# Mutants of a minibinder against a purine nucleoside phosphoramidase

The target was a purine nucleoside phosphoramidase from Chlamydiota.

Target sequence: MVTIFEKIINKEVSATILYEDDLVIAIKDKFPKAPVHLLIISKKVIESFQEIEKNDLSIVGKMIEVSQKLAKEFKIEKAYRLLTNVGEDAGQSIFHLHFHLLGGRVMSEDVID

Starting binder sequence: SEEAERLRREIAILSREYRRVRREEIYLKRKERREGISPAERRRKDALSRLSKKLMSEITILMYLLAQ

Modelled complex:
Amino acid sequence: MVTIFEKIINKEVSATILYEDDLVIAIKDKFPKAPVHLLIISKKVIESFQEIEKNDLSIVGKMIEVSQKLAKEFKIEKAYRLLTNVGEDAGQSIFHLHFHLLGGRVMSEDVID
Amino acid sequence: SEEAERLRREIAILSREYRRVRREEIYLKRKERREGISPAERRRKDALSRLSKKLMSEITILMYLLAQ
């Protein structure tokens, strides 16, 4: 199953690319849920956070670094939510590992919306 | 445009199918927790899970195309 993220990585579908290296691509979410809504995506196809293996940890480390970098660039470093969903029952709709970086508004402390 | 209308119709068809598939998948998941399921039901549940993910992937791709 090929997802939209693979098509974006392969440049078959356009996206606003904010960062790209050998391990990670970061884009603006096409359907944002906050004034700042970024996606930090592993270039290796990993189905979800639960499927990360020991050999993948350097990729996850890079995803963390890029998340912090972009939070600064978008001036949300003092107030953002970083999340990833695992499984359809937790709201995962694209089965390719990615973090949502959300900010630019006041958010409640409710973990589950 | 005609292409946008085609995409909207296809998204609608796939979304209805997605909701149908998810309802049956959720039913089998709840039955599994409550009383367990047969091997045939487990195979069905796993097939529905694969199908729902495929449908959502197709819907997402079409939504990106429509937004272009």

All structures and binding outcomes were computational predictions, and none was tested by experiment.

## S52A + S57P

Per the model, S52A + S57P probably impaired recognition severely relative to the starting binder, which served as the initial working design. The mutant had no reliable binding pose. In the binder's second helix, S52 had hydrogen-bonded to target E88, while S57 had rested against target M1 and hydrogen-bonded to the V2 backbone. Both hydroxyls were removed, and proline tends to distort helices, but the two effects could not be separated.

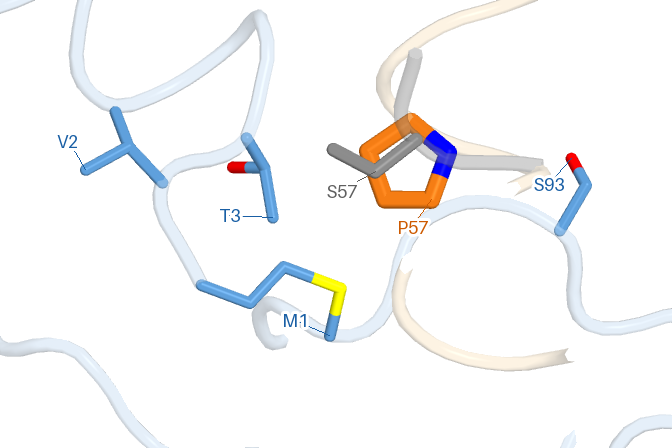
S57P overlaid on the working design's pose near target M1, V2, T3 and S93, with the old side chain gray, the new one orange and target residues blue. Throughout, dashed lines are the polar contacts of just the one model drawn; only those that persist from model to model count as bonds in the text.

## K53H + M56Q

Computed against the working design, K53H + M56Q was strongly negative for binding, and its placement on the target was uncertain. Binder K53, in the second helix, had formed a salt bridge with target E47 and lain against M1 and F95. Binder M56 had packed against target S93. Histidine is shorter than lysine and mostly neutral, and glutamine is more polar than methionine, so either could have contributed.

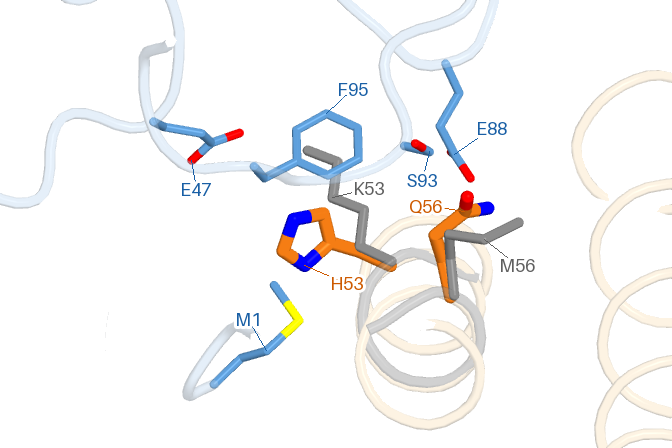
K53H + M56Q overlaid on the working design's pose, with target M1, E47, E88, S93 and F95.

## Y64M

With Y64M applied, predicted binding weakened sharply, and no dependable complex emerged. Near the end of the binder's second helix, Y64 had nestled among target I4, I8, K30 and F31. Methionine is also hydrophobic, so the loss suggested that this patch needed the breadth and rigidity of an aromatic ring.

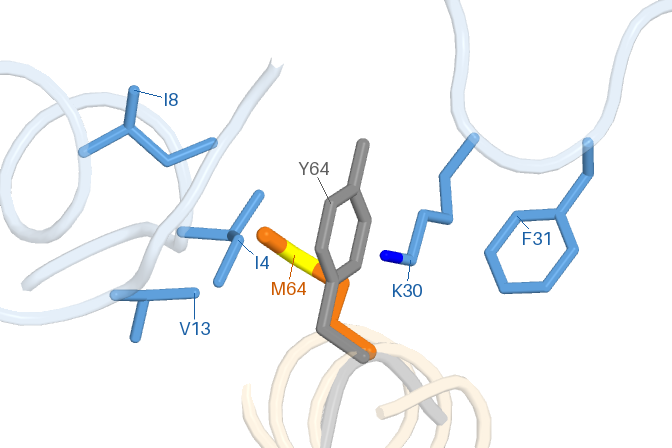
Y64M overlaid on the working design's pose, with target I4, I8, V13, K30 and F31.

## K53Q + T60E

K53Q + T60E presumably made the binder far inferior to the working design, and its pose was unresolved. Glutamine lacked the charge with which binder K53 had paired with target E47. Binder T60, in the second helix, had packed against target I4 and I94, a nonpolar setting poorly suited to a carboxylate. Neither mutation could be singled out.

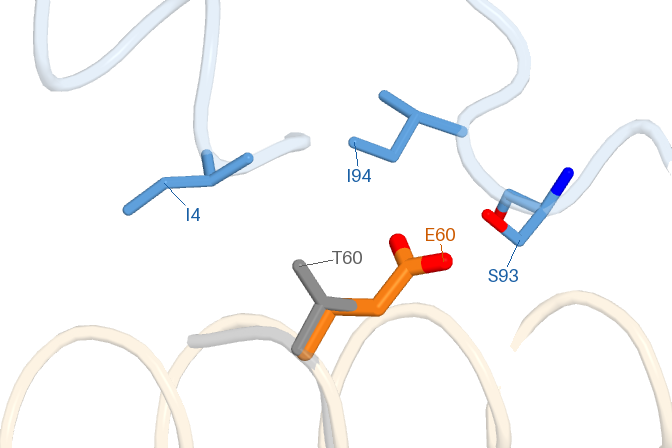
T60E overlaid on the working design's pose, with target I4, S93 and I94.

## R22N + E25Q + K53M + Q68L

The model indicated that R22N + E25Q + K53M + Q68L probably damaged recognition badly, leaving no trustworthy pose. In the binder's first helix, R22 had formed salt bridges with target E88 and D89, while E25 had sat close to the like-charged E88. Terminal Q68 had hydrogen-bonded to target S14. Any relief from neutralizing E25 was apparently outweighed by the other mutations, which removed the charges of R22 and K53 and the amide of Q68.

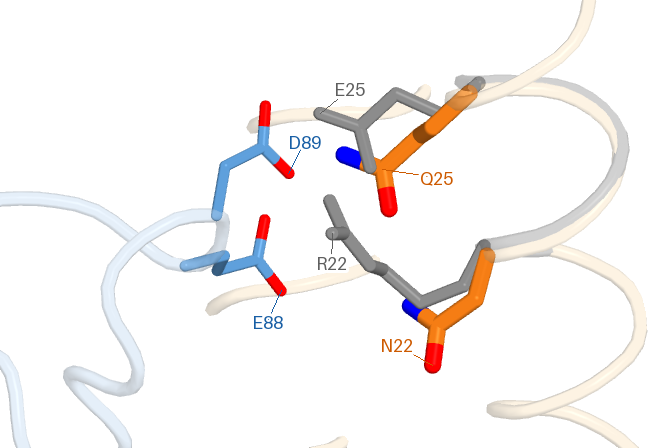
R22N + E25Q overlaid on the working design's pose, with target E88 and D89.

## K53L

The computed outcome of K53L was strongly negative for binding, with no settled position on the target. Leucine could in principle have packed against target M1 and F95, but it could not pair with E47. This single mutation suggested that hydrophobic bulk was no substitute for lysine's slender chain and charged tip.

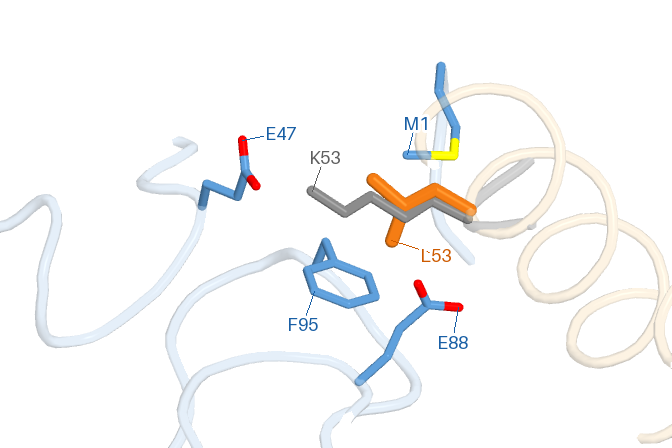
K53L overlaid on the working design's pose, with target M1, E47, E88 and F95.

## K29R + S52N + K53V + A67M

Under K29R + S52N + K53V + A67M, the interaction was expected to weaken greatly, and the complex could not be modelled reliably. Binder K29, in the first helix, had formed a salt bridge with target D89, and A67, at the end of the second, had fitted against target K30 and F31. Arginine kept the charge at 29, asparagine altered the hydrogen-bonding group facing target E88, and methionine added bulk at 67. Losing K53 might alone have explained the result.

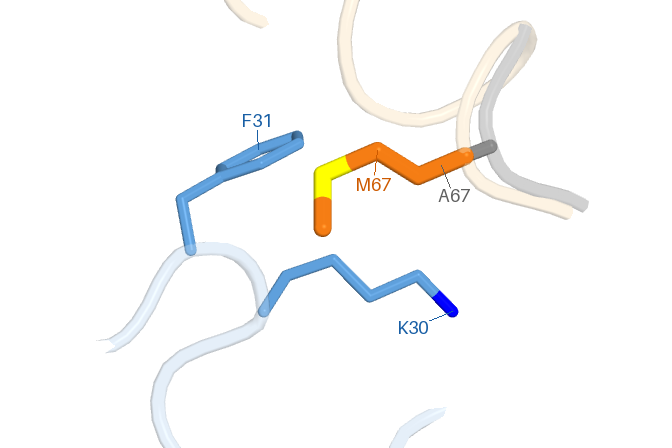
A67M overlaid on the working design's pose, with target K30 and F31.

## R22Y + K54Q + I61V + A67L

As a binder, R22Y + K54Q + I61V + A67L was predicted to be much inferior to the working design, and it yielded no credible pose. Binder K54 had only grazed target M1, whereas I61, also in the second helix, had packed against target I4 and K7. Lost salt bridges at 22, reduced packing at 61 and crowding of target K30 and F31 at 67 were all possible causes.

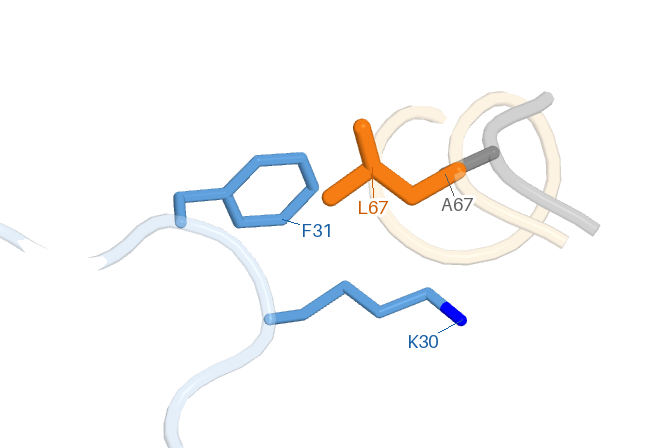
A67L overlaid on the working design's pose, with target K30 and F31.

## Y18R

According to the model, Y18R probably enhanced recognition of the target. In the binder's first helix, the hydrogen bond from Y18 to target E88 became a salt bridge, and binder I61 gained contact with target T3. A positive charge plausibly suited the acidic E88–D89 loop better than a neutral hydroxyl. This mutant became the working design.

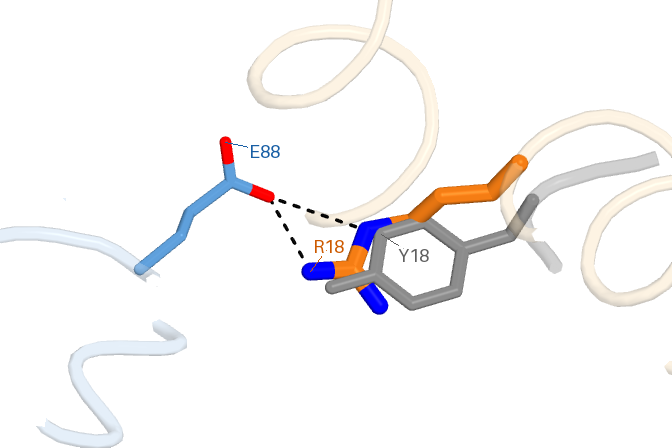
Y18R with target E88.

## R22K + I61K

Computed against the new working design, R22K + I61K was heavily negative for binding, and its pose was uncertain. Lysine retained the charge at binder position 22 but lacked the broad guanidinium that had engaged target E88 and D89. At 61, it replaced a hydrophobic contact with target T3, I4 and K7 and introduced possible repulsion from K7. Either change could have been responsible.

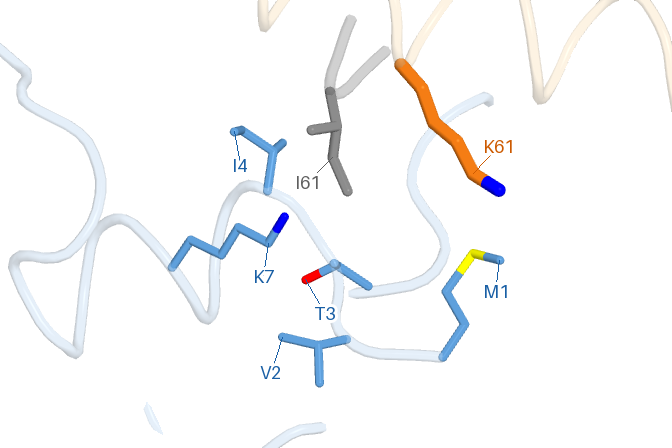
I61K with target M1, V2, T3, I4 and K7.

## R22W + E25D + S52A + K53I

When R22W + E25D + S52A + K53I was applied, predicted binding fell steeply, and no reliable pose was found. The binder lost the groups that had formed salt bridges with target E47, E88 and D89 from positions 22 and 53, as well as the S52 hydroxyl facing E88. Aspartate kept a negative charge at 25. The combined loss of polar partners probably mattered, although individual contributions were unknown.

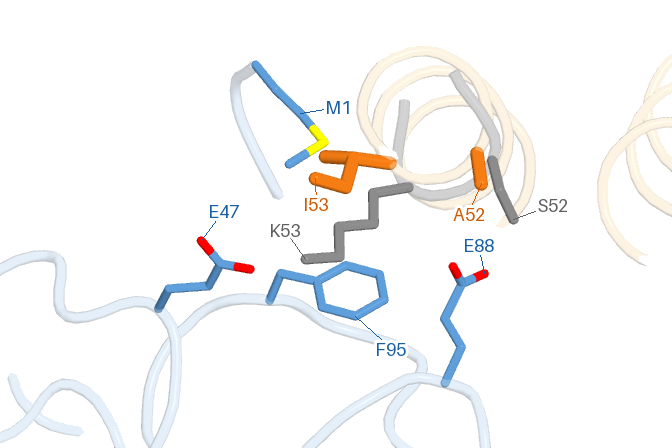
K53I + S52A overlaid on the working design's pose, with target M1, E47, E88 and F95.

## K53R

K53R presumably left the binder far inferior to the working design. Arginine kept the salt bridge to target E47 and the packing against F95, but lost lysine's contacts with M1 and E88. Binder I61 also withdrew from target T3. Charge alone was evidently insufficient, and the bulkier guanidinium may have fitted this site poorly.

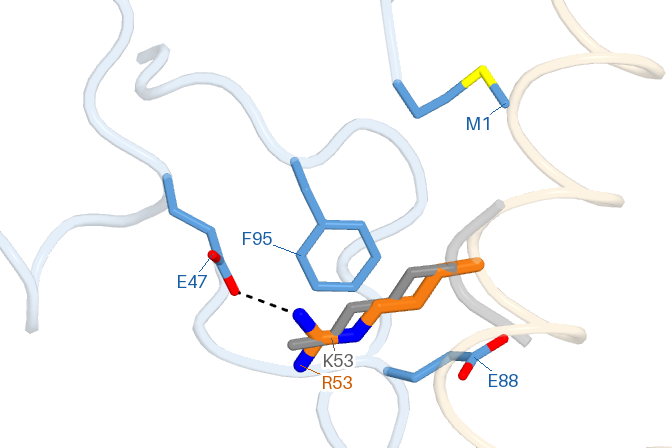
K53R with target M1, E47, E88 and F95.

## S57N + T60V

Per the model, S57N + T60V probably improved recognition. Binder N57 preserved the contact with target M1 and the hydrogen bond to the V2 backbone while also reaching T3. Binder T60 had by then been touching only target I94, whereas V60 touched I4 as well, consistent with a methyl suiting this nonpolar site better than a hydroxyl.

The gain came despite lost contacts from binder I61 to target T3, Y64 to I8 and Q68 to S14. Neither mutation was tested alone, and both were carried into the working design.

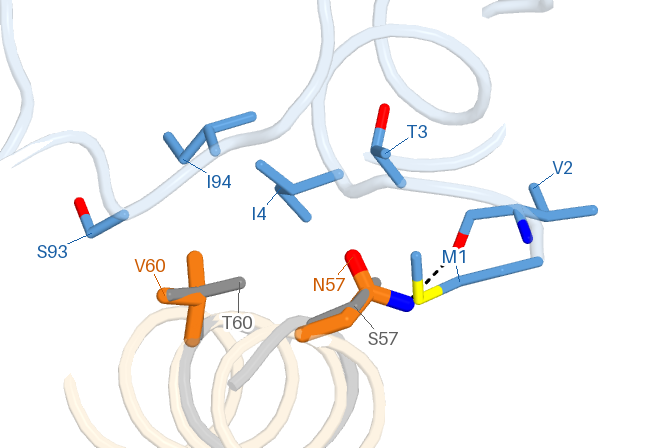
S57N + T60V with target M1, V2, T3, I4, S93 and I94.

## K54E

The computed outcome of K54E was essentially flat for binding. Like lysine before it, glutamate at binder position 54 only brushed target M1, which probably explained why charge reversal was tolerated here, next to the sensitive K53. The working design was unchanged.

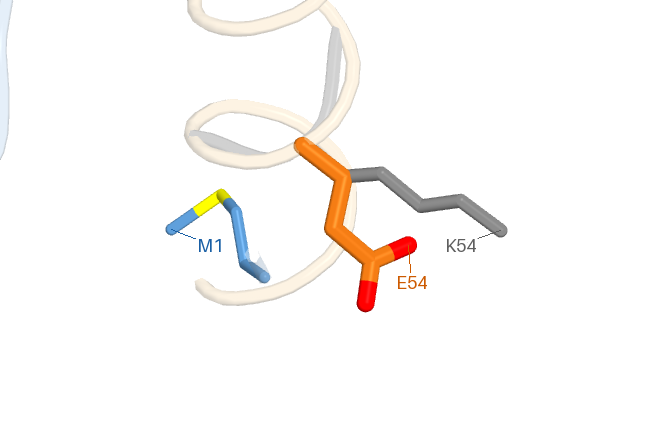
K54E with target M1.

## R23A

With R23A applied, binding was expected to persist about unchanged. Neither arginine nor alanine at this position in the binder's first helix made lasting contact with the target, unlike the adjacent R22. The mutation was not retained.

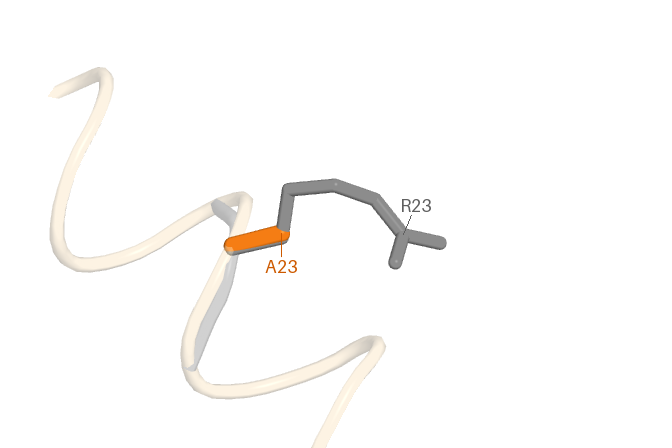
R23A, with no target residue close enough to be drawn.

## V60L

In predicted binding, V60L was far inferior to the working design. Leucine kept contact with target I94 but exchanged I4 for S93, and binder K53 lost its packing against target E88. Renewed contacts from binder Y64 to target I8 and Q68 to S14 did not compensate. The longer side chain may have shifted the helix, implying a preference for a compact, β-branched residue.

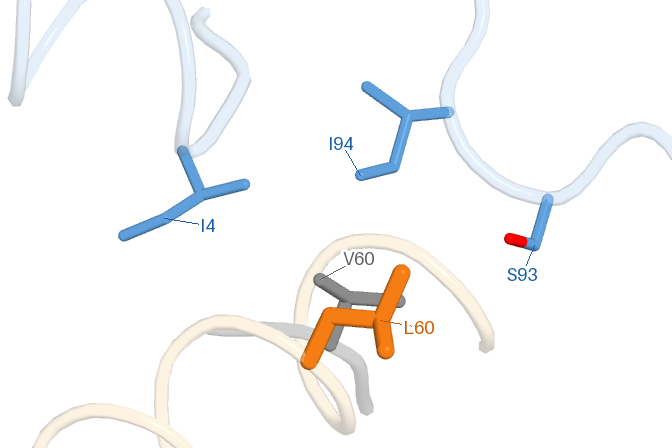
V60L with target I4, S93 and I94.

## P39G

The model suggested that P39G probably left recognition intact. Position 39 lay at the start of the binder's second helix, where neither residue engaged the target consistently. The added backbone flexibility had no evident effect, and the working design kept its proline.

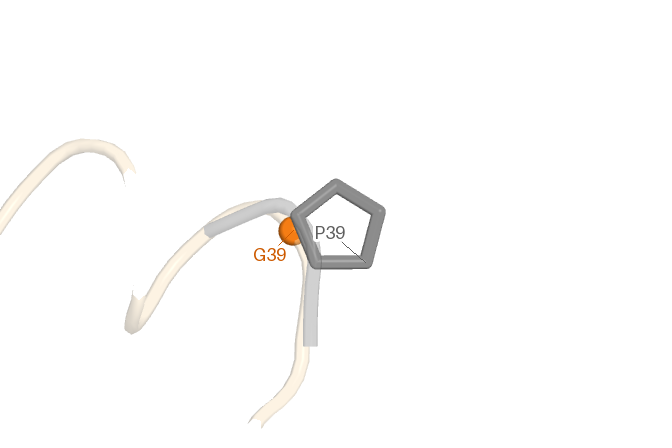
P39G, with no target residue close enough to be drawn.

## I13E + K54E + M56L + Y64W

Computed against the working design, I13E + K54E + M56L + Y64W was positive for binding. Binder W64 kept tyrosine's contacts with target I4, K30 and F31 and extended to I8 and I27, while binder Q68 regained its hydrogen bond to target S14. Binder L56 packed against target S93 and F95, as M56 had by this stage. Position 13, in the first helix, remained clear of the target, and E54 stayed marginal.

Fuller coverage of the hydrophobic patch by the larger ring was a plausible explanation, but Y64W was not tested alone. All four mutations entered the working design.

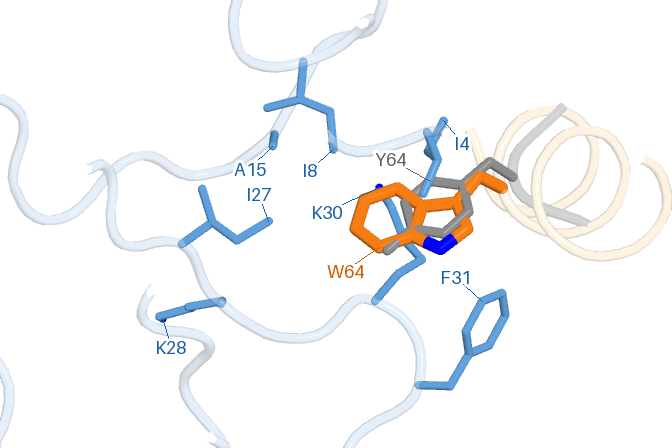
Y64W with target I4, I8, A15, I27, K28, K30 and F31.

## R22Y

When R22Y was applied alone, predicted binding weakened. Binder Y22 still packed against target E88 and formed a hydrogen bond to D89, but arginine's salt bridges to both were gone. A neutral hydroxyl apparently replaced those interactions only in part, and R22 was kept.

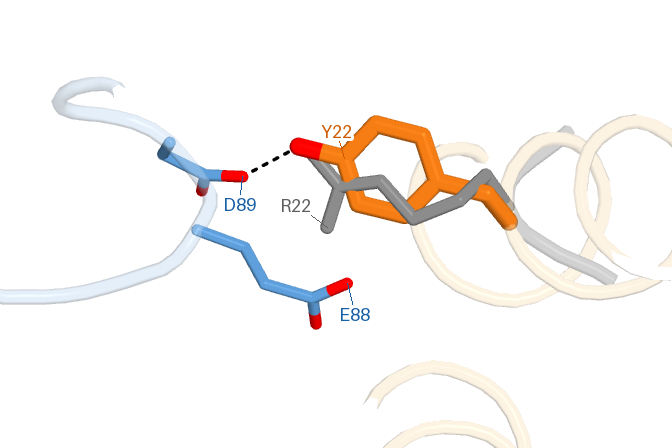
R22Y with target E88 and D89.

## Final design and target preferences

The best design carried I13E + Y18R + K54E + M56L + S57N + T60V + Y64W. It was predicted to bind far better than the starting binder, with a confidently modelled interface.

Final binder sequence: SEEAERLRREIAELSRERRRVRREEIYLKRKERREGISPAERRRKDALSRLSKELLNEIVILMWLLAQ

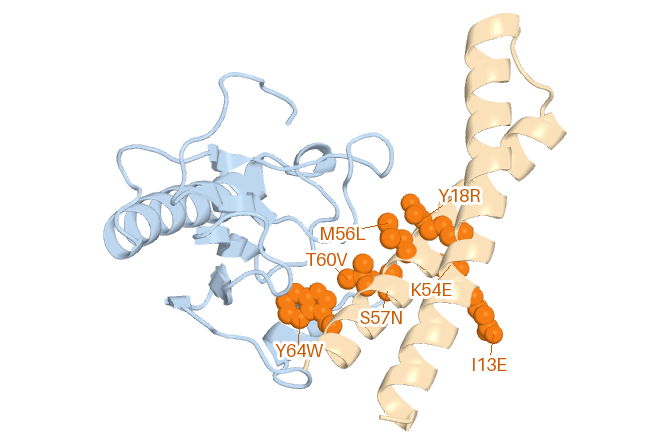
The final complex, with the target pale blue, the binder pale orange and side chains differing from the start as orange spheres.

The predictions favored positive charge facing the target's E88–D89 loop, particularly arginine at binder positions 18 and 22. Binder K29 and S52 also engaged this loop, though neither was varied alone. Opposite target E47 and F95, they favored lysine specifically at binder position 53, since every mutant that replaced it fared far worse, even with arginine.

Along the binder's second helix, the preferred arrangement had leucine at 56 against target S93 and F95, a small hydrogen-bonding residue at 57 facing the V2 backbone, compact valine at 60 against I94, and isoleucine at 61 against I4 and K7. A large aromatic residue at 64 covered target I4, I8, I27, K30 and F31, supported by binder M63 and A67 around F31 and by Q68 at S14. Binder positions 23, 39 and 54 tolerated the changes tried.

The predictions argued most directly against replacing binder K53, removing the charge at 22, enlarging 60 to leucine or losing the ring at 64. Proline at 57, charges at 60 or 61 and bulk at 67 also appeared unfavorable, although these were seen only alongside other mutations.